The target is a YozE SAM-like domain-containing protein from Sphingomonadales.

Target sequence: MPDTNDPESYLRKREPFGRWLIAQRDRGDWVDDLANAARGDRTFPKDGDPEAVRAHLRAQQADGDVFQAVDDAETDWLSY

Starting antibody Fv, with heavy (HC) and light (LC) chains each numbered sequentially: VH: QVQLVQSGAEVKKPGASVKVSCKASGYTSNPYDIHWVRQAPGQGLEWMGRINADDGNTKYAPRLQDRVTMTRDTSTSTVYMELSSLRSEDTAVYYCARQVYSITNFGSGLDYWGQGTTVTVSS VL: DVVMTQSPLSLPVTLGQPASISCKSSQSLVYGEGAIMLNWFQQRPGQSPRRLIYKLSNRDSGVPDRFSGSGSGTDFTLKISRVEAEDVGVYYCMQNYKGPLTFGQGTRLEIK

Every structure and binding outcome here is predicted, not measured.

## Mutant 1: HC 101

Arginine in place of HC Tyr101 makes a far poorer predicted binder than the parent, here the starting design. The tyrosine lies against Asp33, Asn36 and Ala37 on a target helix, whereas the mutant cannot be placed reliably. Arginine could pair with the aspartate, so the ring's particular fit probably matters more than charge.

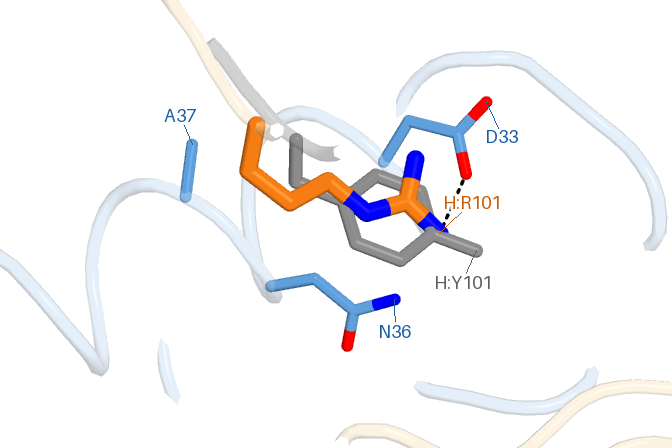
Arginine (new side chain, orange) in place of HC Tyr101 (old, gray), beside target Asp33, Asn36 and Ala37 (blue). Here and below, any dashes link polar atoms that lie close in one sampled model; a bond that most other predictions lack is treated as absent in the text.

## Mutant 2: HC 101, LC 33 and 35

With arginine in place of HC Tyr101, histidine in place of LC Glu33 and asparagine in place of LC Ala35, predicted binding is much weaker. In the parent, LC Glu33 grazes target Gln68, and LC Ala35 rests on target Trp30 and Asp65. No dependable complex emerges, so the LC edits do not rescue the arginine.

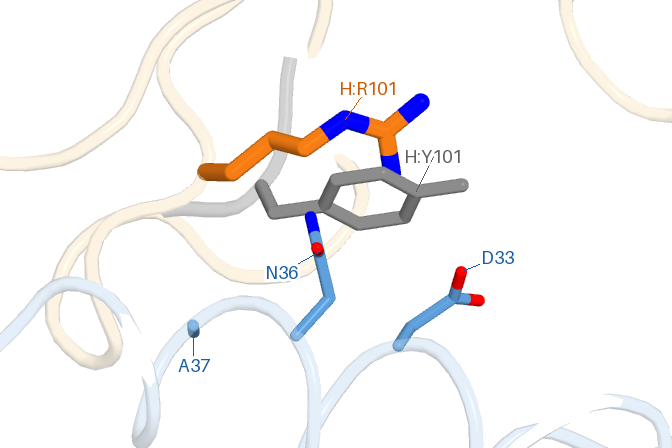
Arginine in place of HC Tyr101, with target Asp33, Asn36 and Ala37.

## Mutant 3: LC 96

Histidine in place of LC Asn96 is predicted to weaken binding greatly. The asparagine only brushes target Trp30, and the mutant's placement is uncertain. So slight a contact does not explain the loss.

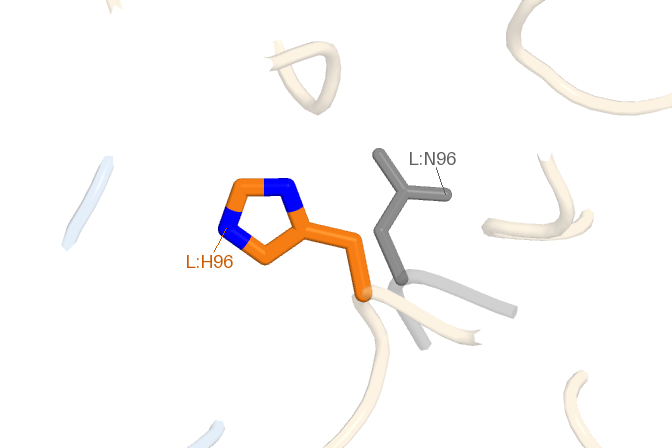
Histidine in place of LC Asn96.

## Mutant 4: HC 31

With glutamate in place of HC Pro31, predicted affinity falls. Glutamate keeps proline's contact with target Gly40 and reaches target Arg39 without forming a salt bridge, while LC Ala35 leaves target Trp30. Proline's rigidity may be worth more than the added reach.

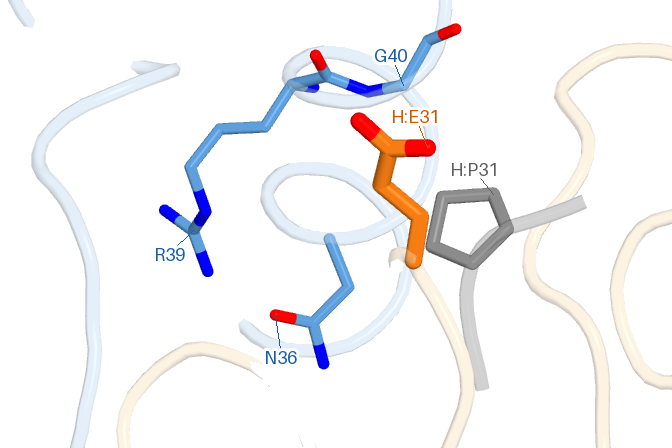
Glutamate in place of HC Pro31, near target Asn36, Arg39 and Gly40.

## Mutant 5: HC 55, LC 31 and 97

Serine in place of HC Asp55, alanine in place of LC Tyr31 and isoleucine in place of LC Tyr97 give a poorer predicted binder. Serine loses the salt bridge to target Arg25, and HC Asn57 releases target Arg25 and Asp26. Alanine still meets target Trp30 but gives up Gln68, Ala69 and a hydrogen bond to Asp72 on the target. LC 97 stays peripheral. Either set of losses could be responsible.

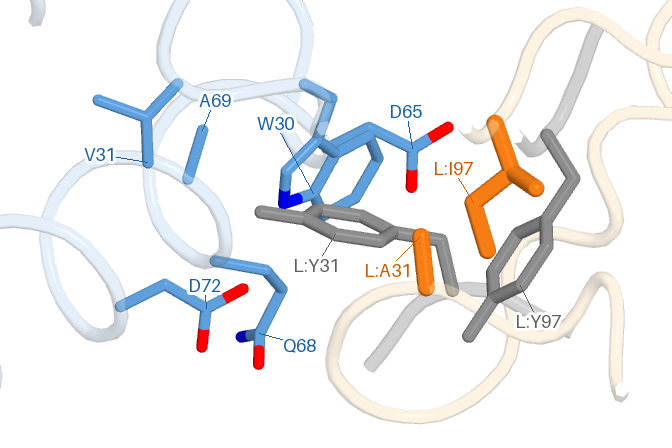
Alanine in place of LC Tyr31 and isoleucine in place of LC Tyr97, with target Trp30, Gln68, Ala69 and Asp72.

## Mutant 6: HC 50, 58 and 101

Lysine in place of HC Arg50, isoleucine in place of HC Thr58 and aspartate in place of HC Tyr101 leave predicted binding far weaker. Lysine drops arginine's salt bridge to target Asp26, which isoleucine merely skims. The new aspartate hydrogen-bonds to target Asn36 but sits close to the like-charged target Asp33. Repulsion and the lost bridge may both contribute.

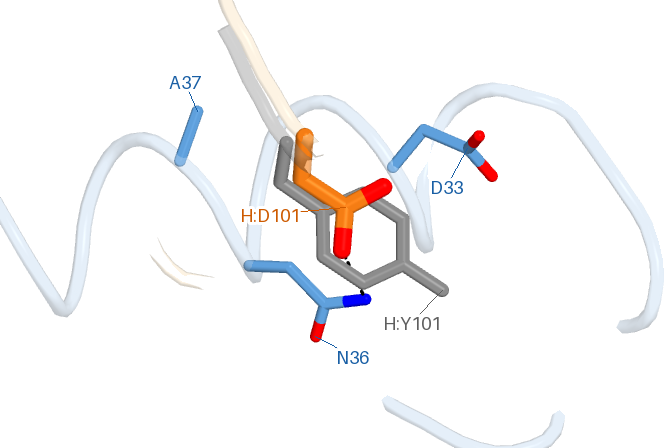
Aspartate in place of HC Tyr101, beside target Asp33, Asn36 and Ala37.

## Mutant 7: HC 107

With alanine in place of HC Gly107, predicted affinity falls steeply. Glycine lightly touches target Trp30 and Asp33, and the mutant has no convincing binding position. CDR-H3 may need glycine's backbone freedom here, or lack room for a methyl group.

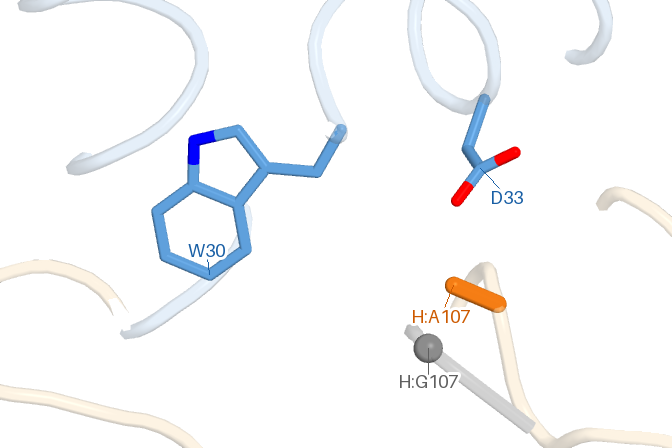
Alanine in place of HC Gly107, near target Trp30 and Asp33.

## Mutant 8: LC 32

Histidine in place of LC Gly32 is predicted to strengthen binding. Glycine hardly reaches target Gln68, while histidine lies against both that residue and target Asp72, hydrogen-bonding to the latter. A ring that can donate a hydrogen bond seems well suited to this polar patch. This mutant becomes the parent.

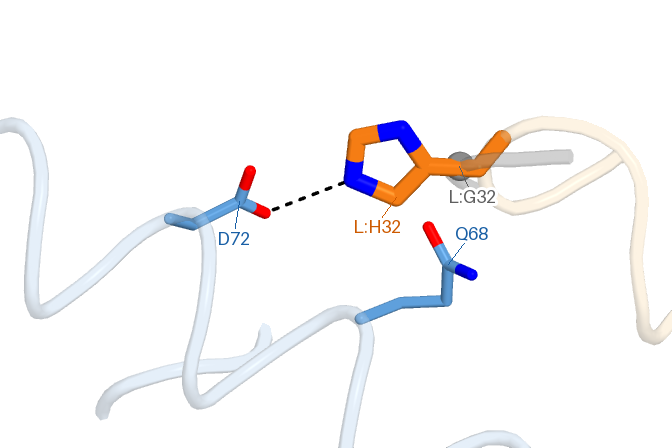
Histidine in place of LC Gly32, with target Gln68 and Asp72.

## Mutant 9: HC 105 and 106, LC 35

Arginine in place of HC Asn105, tyrosine in place of HC Phe106 and tyrosine in place of LC Ala35 make a poorer predicted binder. Arginine, like asparagine, only grazes target Asp63. HC Tyr106 keeps phenylalanine's contacts and adds hydrogen bonds to the target backbone at Trp30 and Leu34. LC Tyr35 settles against target Trp30 and Asp65. However, LC Met37, LC Tyr31 and HC Asn52 lose target Trp30, Gln68 and Asn36, respectively. The added bulk may displace these neighbours.

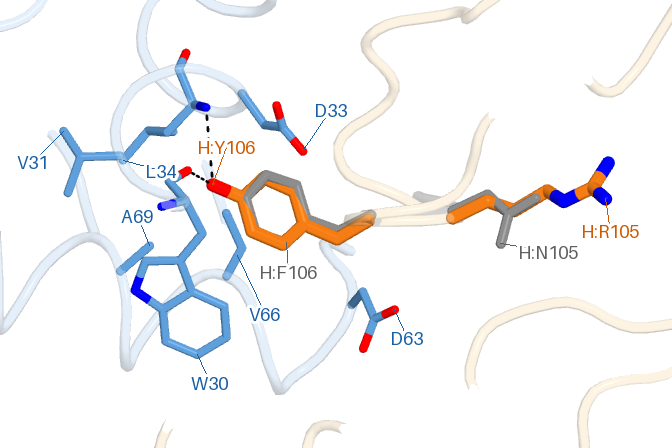
Tyrosine in place of HC Phe106 and arginine in place of HC Asn105, with target Trp30, Leu34 and Asp63.

## Mutant 10: HC 101

With lysine in place of HC Tyr101, predicted binding is much weaker. The ring's contacts with target Asp33, Asn36 and Ala37 give way to an uncertain complex. As with arginine, a flexible cation appears to be no substitute.

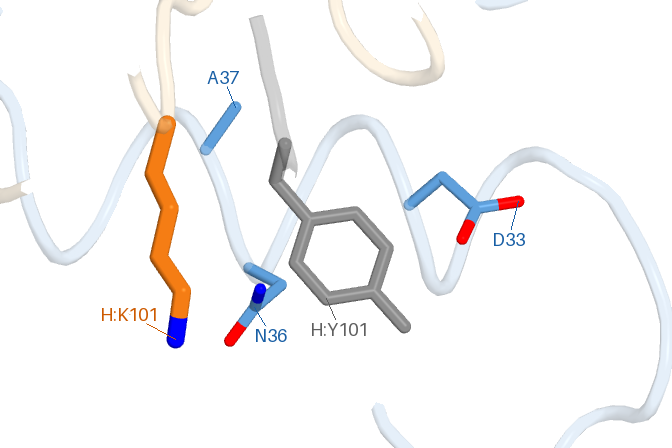
Lysine in place of HC Tyr101, beside target Asp33, Asn36 and Ala37.

## Mutant 11: HC 101

Tryptophan in place of HC Tyr101 yields a far poorer predicted binder. It covers the same target residues, though HC Asn57 loses its hydrogen bond to target Asp26. The contacts hardly explain so large a drop, but an aromatic ring alone is apparently not enough.

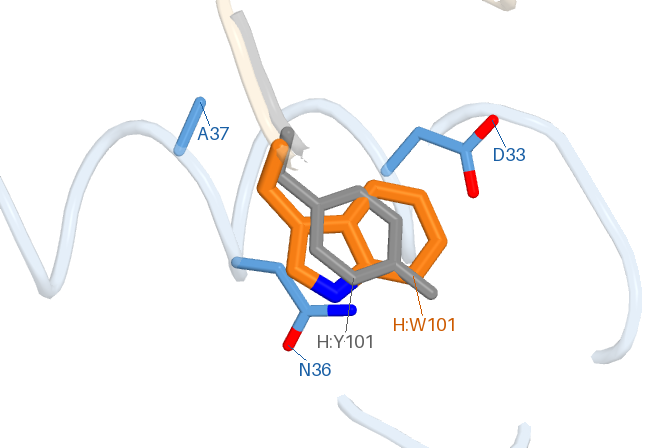
Tryptophan in place of HC Tyr101, beside target Asp33, Asn36 and Ala37.

## Mutant 12: HC 101

With serine in place of HC Tyr101, predicted affinity falls sharply. No trustworthy bound structure results. Serine retains a hydroxyl but is presumably too short to cover the target helix as tyrosine does.

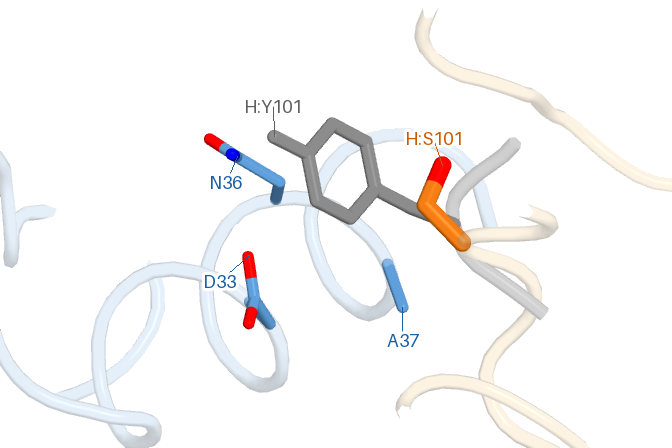
Serine in place of HC Tyr101, beside target Asp33, Asn36 and Ala37.

## Mutant 13: LC 55

Glycine in place of LC Lys55 is predicted to weaken binding severely. Lysine forms salt bridges with target Asp63 and Asp65, and without it the binder's position is unresolved. This acidic patch probably needs a positive partner, although glycine may also loosen the loop.

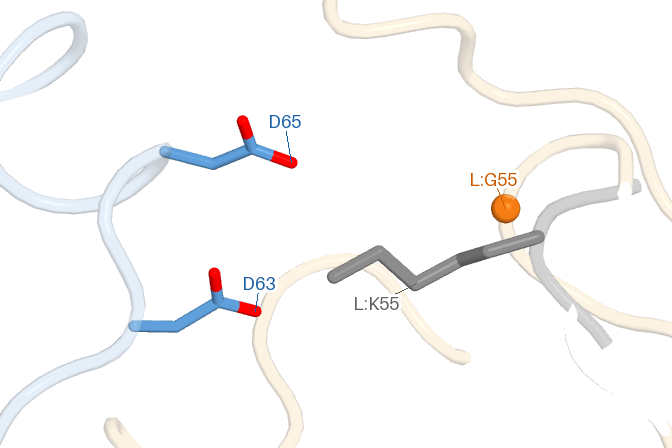
Glycine in place of LC Lys55, near target Asp63 and Asp65.

## Mutant 14: HC 101, LC 31 and 96

Serine in place of HC Tyr101, valine in place of LC Tyr31 and methionine in place of LC Asn96 give a much poorer predicted binder. Valine cannot supply tyrosine's hydrogen bonds to target Asp72 and the target Ala69 backbone, and the modelled complex is unreliable. Serine alone already causes a large loss, leaving the LC edits' effects unknown.

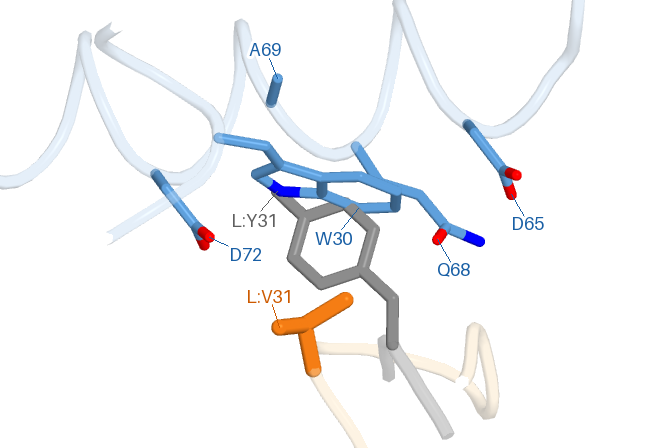
Valine in place of LC Tyr31, with target Trp30, Gln68, Ala69 and Asp72.

## Mutant 15: HC 55 and 106, LC 34

With leucine in place of HC Asp55, tyrosine in place of HC Phe106 and serine in place of LC Gly34, predicted binding is far weaker. Leucine trades the salt bridge with target Arg25 for contact with target Arg39. Tyrosine again hydrogen-bonds to the target backbone, and serine gains a hydrogen bond to target Asp65. The lost bridge or a hydroxyl in largely nonpolar surroundings may outweigh those gains, but neither edit is tested alone.

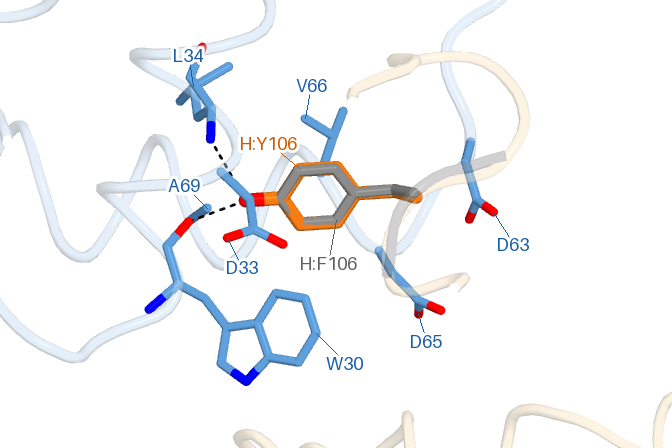
Tyrosine in place of HC Phe106, among target Trp30, Leu34, Val66 and Ala69.

## Mutant 16: LC 37

With arginine in place of LC Met37, predicted affinity rises. Arginine preserves methionine's contact with target Trp30 and adds a salt bridge to target Asp33, so its long chain and charged tip probably serve both. Elsewhere, HC Asp55 gains a bridge to target Arg39, while LC Lys55 loses its bridge to target Asp65 and HC Asn52 its hydrogen bond to target Asn36. This mutant is the new parent.

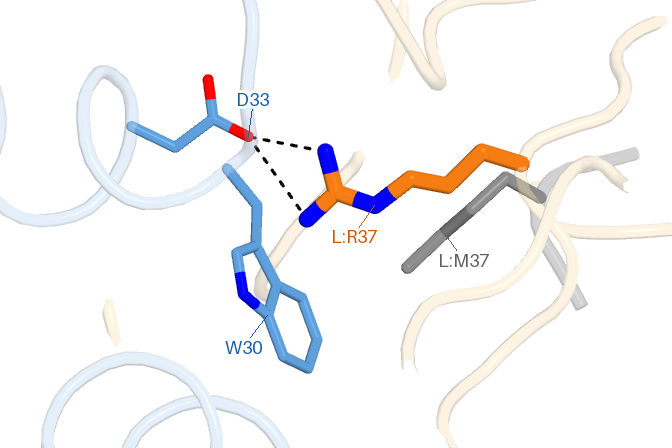
Arginine in place of LC Met37, with target Trp30 and Asp33.

## Mutant 17: HC 103 and 104, LC 35

Tryptophan in place of HC Ile103, isoleucine in place of HC Thr104 and isoleucine in place of LC Ala35 make a better predicted binder. Tryptophan retains contacts with target Leu57, Gln60, Ala62 and Val66, and the backbone hydrogen bond to target Asp63. It also reaches target Leu34, Ala37, Ala38 and Phe44 and hydrogen-bonds to target Asp41. HC 104 remains marginal. LC Ile35 exchanges a backbone hydrogen bond to target Asp65 for packing against target Trp30, Asp65 and Gln68, and LC Lys55 regains its bridge. Fuller nonpolar packing is a likely cause, though no edit can be credited separately. All three are kept.

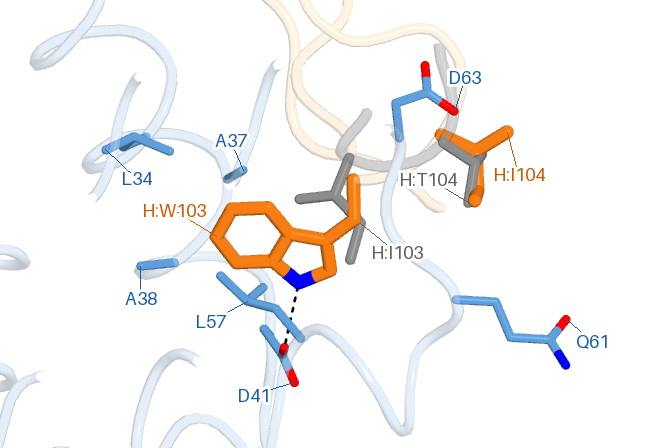
Tryptophan in place of HC Ile103 and isoleucine in place of HC Thr104, with target Leu34, Ala37, Ala38, Asp41 and Leu57.

## What this target favors

Mutant 17 is the best design and a far better predicted binder than the start. It carries HC Trp103 and Ile104 with LC His32, Ile35 and Arg37.

Final sequence: VH: QVQLVQSGAEVKKPGASVKVSCKASGYTSNPYDIHWVRQAPGQGLEWMGRINADDGNTKYAPRLQDRVTMTRDTSTSTVYMELSSLRSEDTAVYYCARQVYSWINFGSGLDYWGQGTTVTVSS VL: DVVMTQSPLSLPVTLGQPASISCKSSQSLVYHEGIIRLNWFQQRPGQSPRRLIYKLSNRDSGVPDRFSGSGSGTDFTLKISRVEAEDVGVYYCMQNYKGPLTFGQGTRLEIK

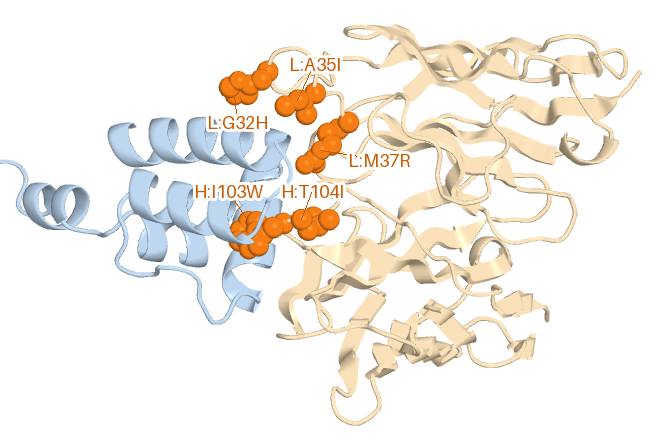
The final complex, with the target pale blue, the binder pale orange and side chains that differ from the start as orange spheres.

The predictions favor an aromatic CDR-H3: HC Tyr101 against the target helix at Asp33, Asn36 and Ala37, HC Trp103 reaching target Leu34, Phe44 and Leu57, and HC Phe106 against target Trp30 and Val66. Target Trp30 is also surrounded by LC Tyr31, His32, Ile35 and Arg37.

Around this core, they favor complementary charges: HC Arg50 for target Asp26, HC Asp55 for target Arg25, LC Arg37 for target Asp33 and LC Lys55 for target Asp65. A hydrogen-bonding ring at LC 32 suits target Gln68 and Asp72.

They disfavor every tested replacement of HC Tyr101, along with the single edits tried at HC Pro31, HC Gly107, LC Lys55 and LC Asn96, so a residue with little contact is not necessarily free to change. Tyrosine at HC 106, smaller residues at LC 31 and removal of HC Asp55 also accompany weaker predicted binding, though that evidence comes only from combined edits.